Mutating a minibinder against the sulfurtransferase TusA

The starting design is a helical minibinder of 63 residues that rests its third and fourth helices, and the loop between them, against the sulfurtransferase TusA from Actinomycetes. All structures and binding outcomes described here come from computation, not measurement.

Target sequence: MSGGPEVDARGLRCPLPVVRLAAVARELPAGTEVSVLATDPAARHDVPAWARMRGHASTGEELVEPTDGERWWRLTVLLGGRPGPGTTNAAGSPG

Starting binder sequence: PSFKEAYERNFGGLEESFIKILEKYVEKGKISKDKLEEYKKEAPKFTKEDYEIFAEMMDRMLN

Folding the sequences together gives this model.
Amino acid sequence: MSGGPEVDARGLRCPLPVVRLAAVARELPAGTEVSVLATDPAARHDVPAWARMRGHASTGEELVEPTDGERWWRLTVLLGGRPGPGTTNAAGSPG
Amino acid sequence: PSFKEAYERNFGGLEESFIKILEKYVEKGKISKDKLEEYKKEAPKFTKEDYEIFAEMMDRMLN
Repeated sequence: MSGGPEVDARGLRCPLPVVRLAAVARELPAGTEVSVLATDPAARHDVPAWARMRGHASTGEELVEPTDGERWWRLTVLLGGRPGPGTTNAAGSPG
Repeated sequence: PSFKEAYERNFGGLEESFIKILEKYVEKGKISKDKLEEYKKEAPKFTKEDYEIFAEMMDRMLN
């Protein structure tokens, strides 16, 4: 079940969705998946960039297109996640 | 100086100095006036870490 916290930042212009996401993330333990909801399409770029800068992992992007509303994105990050387990070249690396 | 550096110079008067920095970016055409007004509504709620994140992301946005 996808029951992780969601941060509603729809209607806010970048970088405010990232600021709100980060504020919620500070109160959550590492290993938690958290999502931010955003109408500003720049969030698709900004959220993963922030995640990489903070040692989190961008784990999902879902576009929602309602029939009579502004489209928005659900952007999911894994807190404190590290890139690495999905990259299995450690046995073949030069060190 | 970068947005982050300008913000750090004014840490003692964060909200007022933050707004002045944003106003300069509006004058340069780098930030719209609508964005300035939205940021002004949110800034009083920012913790120190929120300002840091905002500054970092603004620097990426403004290049």

Target residues are always identified as such, and all others belong to the binder. Y39, F46, I53, F54 and M57 cover a hydrophobic patch that includes target P15, L16, V18, V19, A22 and W50. Arginines border this patch, and E42, E49 and E56 form salt bridges with target R20, R26 and R54, respectively. Each round mutates the best design so far and is judged against it, and only favorable rounds are carried forward.

Round 1 combines K35E, E38D and F54L, and is computed to be unfavorable. E35 gains a salt bridge with target R13, but the shorter D38 loses its packing and its hydrogen bond to that arginine's backbone. L54 also falls short of target L16. These losses may outweigh the new charge pair.

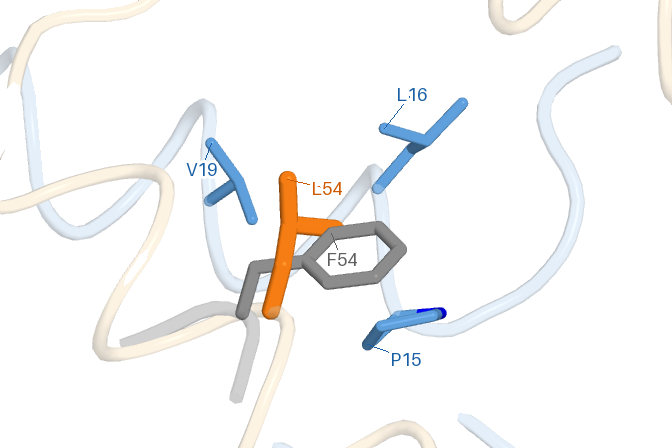
F54L beside target P15, L16 and V19, with the old side chain in gray, the new one in orange and target residues in blue. Here and below, any dashes link polar atoms that lie close in one sampled model; the discussion ignores those that don't recur across predictions.

In round 2, the set K35D, Y51L, I53S and M61N is computed to be unfavorable. The binder shifts, and position 53 leaves target V19 and A22 for target W50. N61 gains a hydrogen bond to target D46, while E38 and Y39 lose theirs to the target backbone. Position 51 stays out of contact, and no single mutation can be blamed.

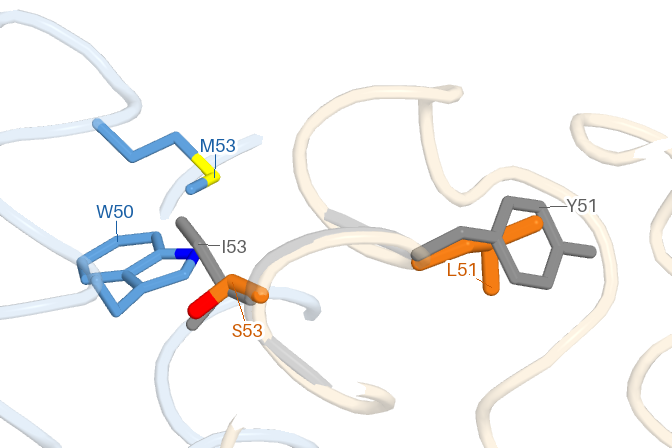
I53S and Y51L with target W50 and M53, the old binder overlaid on the new pose.

Round 3 pairs I53Q with F54L and is computed to be strongly unfavorable. Both original side chains lie against target V19, and the variant cannot be placed reliably. A polar glutamine beside a smaller leucine plausibly covers the hydrophobic patch poorly.

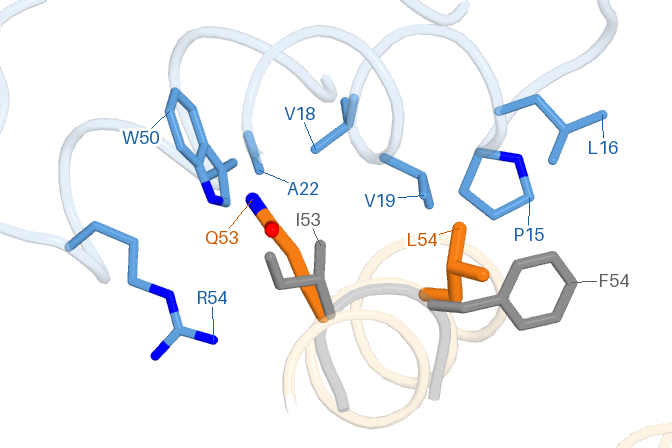
I53Q and F54L overlaid on the earlier pose, near target P15, L16, V19 and A22.

Round 4 introduces K35D, F46L, E49D and M61H, which together are computed to be favorable. The binder shifts: position 35 moves from target R13 to L16, position 46 from target L16 and V19 to A22 and A23, and position 49 from target R26 to R54. H61 keeps methionine's contacts with target C14 and P15 and adds a hydrogen bond to target D46, while E38 now pairs with target R20. Histidine's ability both to pack and to hydrogen bond may help, but the credit belongs to the group. All four are kept.

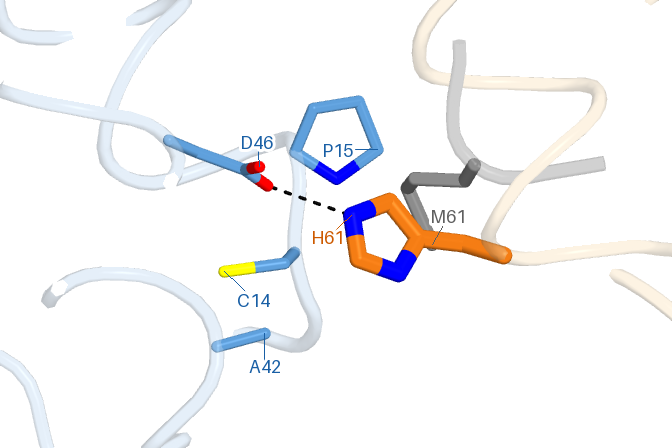
M61H among target C14, P15, A42 and D46.

D50F, in round 5, is computed to be strongly unfavorable. In the best design so far, D50 forms a hydrogen bond with target W50 and a salt bridge with target R54. Phenylalanine can make neither, which may be why no dependable binding arrangement emerges.

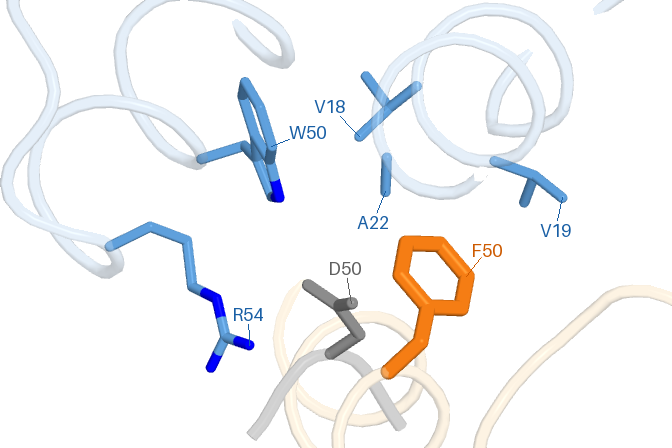
D50F near target V19, W50 and R54.

Round 6 tests R60Y, which is computed to be unfavorable. A salt bridge with target D46 gives way to contact with target A49. The binder also moves, regaining hydrogen bonds to the target backbone but separating E38 from target R20. The new contacts apparently do not repay the broken charge pairs.

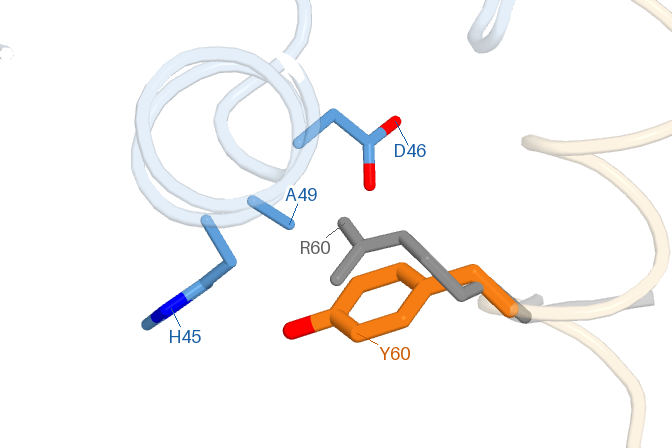
R60Y with target H45, D46 and A49, the old binder overlaid on the new pose.

Round 7 brings K30E, Y39V and R60S, and the result is computed to be highly unfavorable. V39 still touches target L16 but lacks tyrosine's reach to target V19, and S60 gives up the salt bridge with target D46. A new backbone hydrogen bond between E30 and target R13 seems too little compensation.

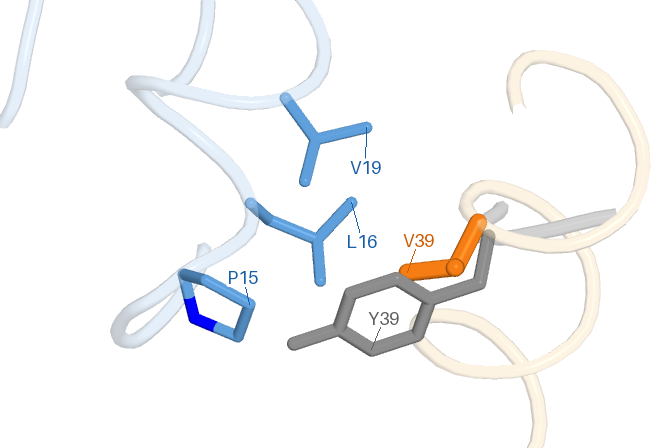
Y39V beside target P15, L16 and V19.

In round 8, Y7F with M57L is computed to be strongly unfavorable. Position 7 has no lasting target contact in either form. L57 stays against target D46 but exchanges target P15 and W50 for V18. Flexible methionine may fit here better than branched leucine, although Y7F could also affect the binder's fold.

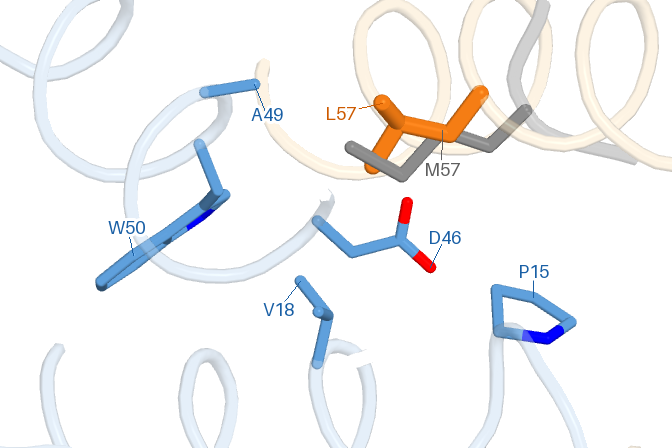
M57L among target P15, V18, D46 and W50.

E38L, Y39P and K45L make up round 9, which is computed to be strongly unfavorable. L45 adds contacts with target R26 and E27, but L38 cannot keep the salt bridge with target R20, and P39 loses hold of target L16 and V19. Proline, lacking a backbone amide hydrogen, may also disturb the third helix.

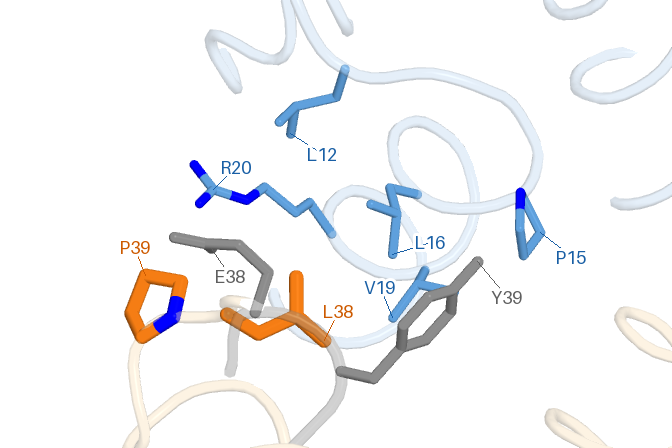
E38L and Y39P near target L16, V19 and R20.

Round 10 applies Y39E and M57E, a pair computed to be highly unfavorable. Y39 had covered target L16 and V19, and M57 target P15, D46 and W50, whereas the variant has no trustworthy placement. Burying negative charges against nonpolar groups and an aspartate is probably costly.

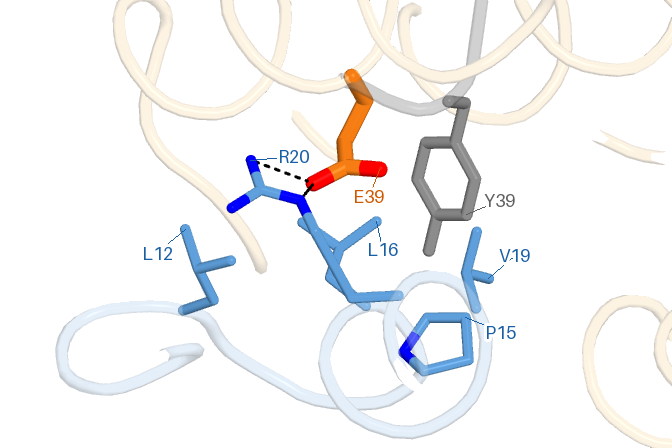
Y39E near target P15, L16 and V19.

In round 11, D35Y and H61L are computed to be strongly unfavorable. Y35 adds contact with target R13 and a hydrogen bond to the backbone of target C14. L61 retains the packing of histidine but loses its hydrogen bond to target D46, which may matter more. The salt bridge between E42 and target R20 also disappears.

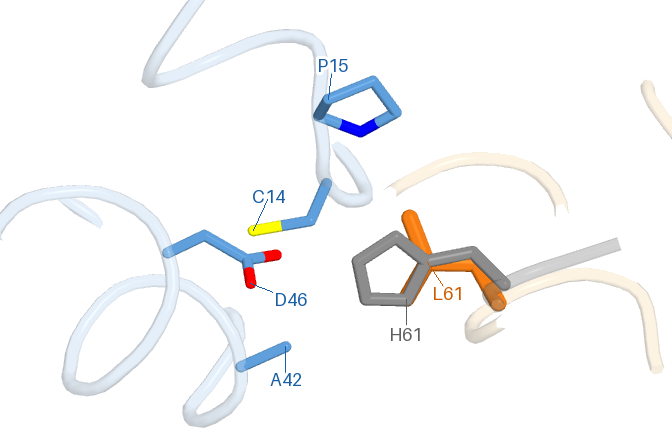
H61L among target C14, P15, A42 and D46.

Round 12 pairs E42L with K48R and is computed to be favorable. L42 lies against target V19, R20 and A23 as glutamate did, without the salt bridge, so that bridge appears dispensable. Leucine plausibly suits this largely nonpolar spot, though a contribution from R48, which like the lysine has no stable target contact, cannot be excluded. Both mutations are carried forward.

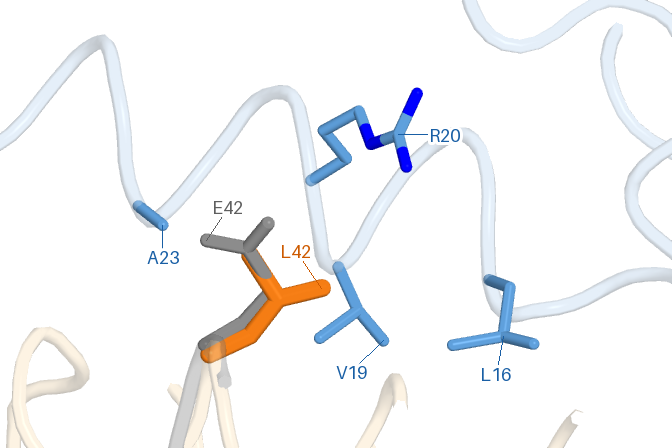
E42L beside target L16, V19, R20 and A23.

L46M, in round 13, is computed to be strongly unfavorable. L46 nestles against target V19, A22 and A23, with a backbone hydrogen bond to target R26, whereas methionine only grazes target V19. Shape seems to count here as well as hydrophobicity.

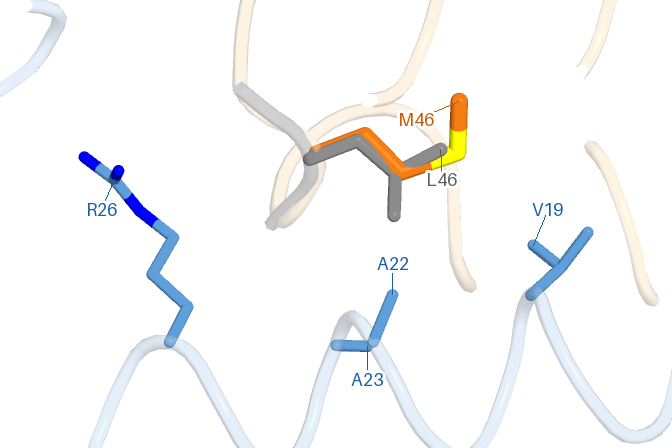
L46M with target V19, A22, A23 and R26.

Round 14 tests R60Y again, and it is computed to be favorable. By now R60 has no salt bridge with target D46 and merely brushes target H45. Tyrosine settles against that histidine, and H61 gains packing with target D46. The contrast with round 6 suggests that a mutation's value depends on what the old residue is doing at the time. Y60 is kept.

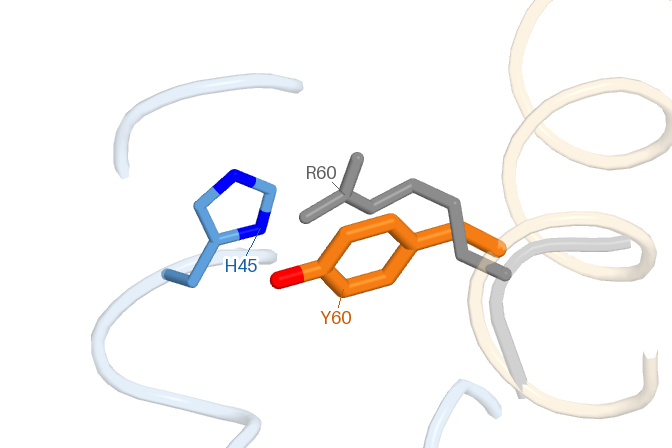
R60Y beside target H45.

Round 15 makes F54L alone, which is computed to be unfavorable. The phenyl ring spans target V18, V19, A22 and W50, while leucine reaches only target P15 and V19. L46 also loses its backbone hydrogen bond to target R26. The larger ring probably fills the patch better, consistent with rounds 1 and 3.

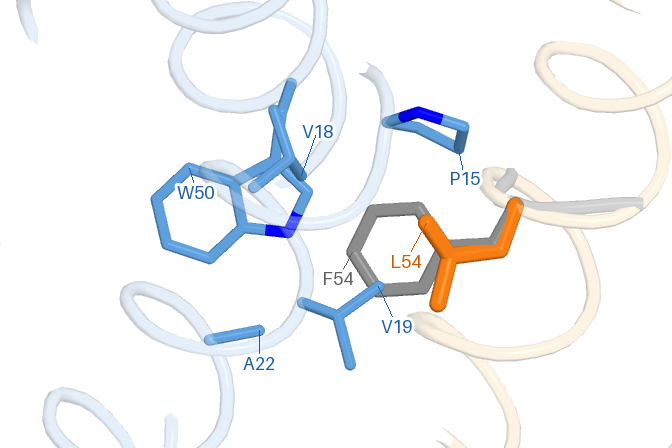
F54L among target P15, V18, V19, A22 and W50.

In round 16, the combination of T47S, Y60L and L62F is computed to be favorable. S47 keeps threonine's contact with target R26 and adds a hydrogen bond to target R54. L60 has only a faint contact with target H45, and position 62, previously out of contact, now skims target C14 and P15. The hydrogen bond is a plausible contributor, but it is not tested alone. All three join the best design so far.

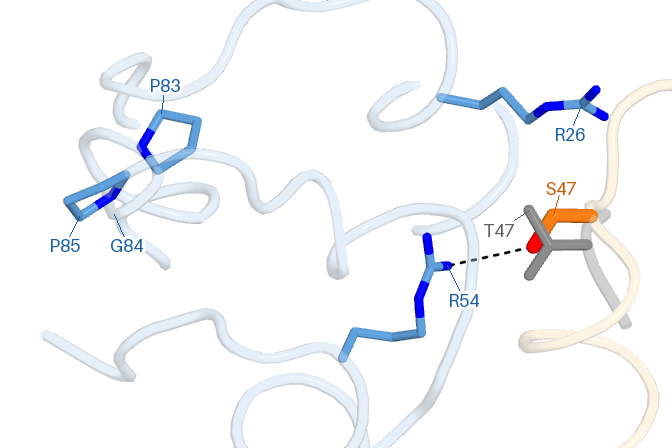
T47S near target R26 and R54.

Round 17 introduces L60I and F62A, and is computed to be unfavorable. Both positions lose their light contacts, with target H45 and with target C14 and P15, respectively. Such marginal contacts do not clearly explain the result.

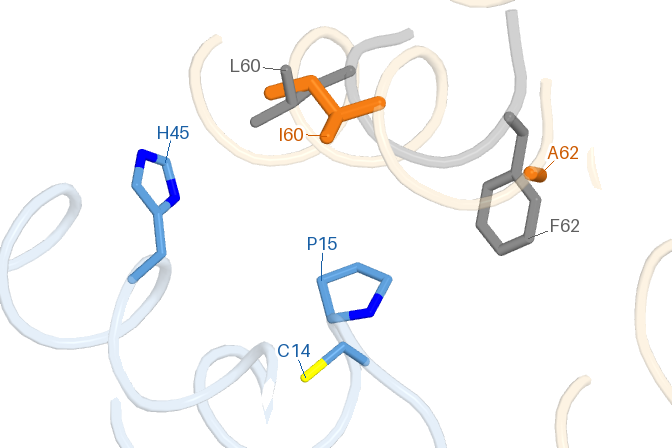
F62A and L60I with target C14, P15 and H45.

The best design overall comes from round 16 and is predicted to bind far better than the start. It carries K35D, E42L, F46L, T47S, K48R, E49D, R60L, M61H and L62F.

Final binder sequence: PSFKEAYERNFGGLEESFIKILEKYVEKGKISKDDLEEYKKLAPKLSRDDYEIFAEMMDLHFN

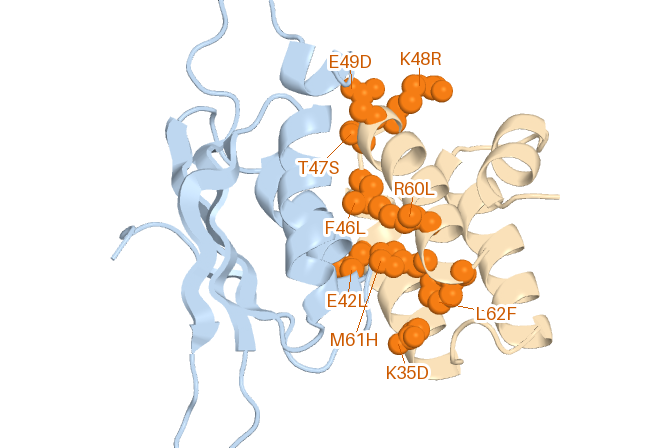
The final complex, with the target in pale blue, the binder in pale orange and side chains that differ from the start as orange spheres.

Against TusA, the predictions favor a closely fitted hydrophobic center: tyrosine at 39 against target L16, leucines at 42 and 46 around target V19, phenylalanine at 54 reaching from target V19 to W50, and methionine at 57 against target P15 and W50. Single mutations support the choices at 46 and 54, while the others rest on combined changes.

Around that center, the predictions favor polar partners: E38 for target R20, D50 for target W50 and R54, S47 for target R54, and H61 for target D46. Of these, only D50 is tested alone, and the preference at position 60 depends on context. The changes to avoid are those that put charge or polarity into the center, shrink or reshape its well-fitted side chains, place proline in the third helix, or replace D50 with a bulky nonpolar residue.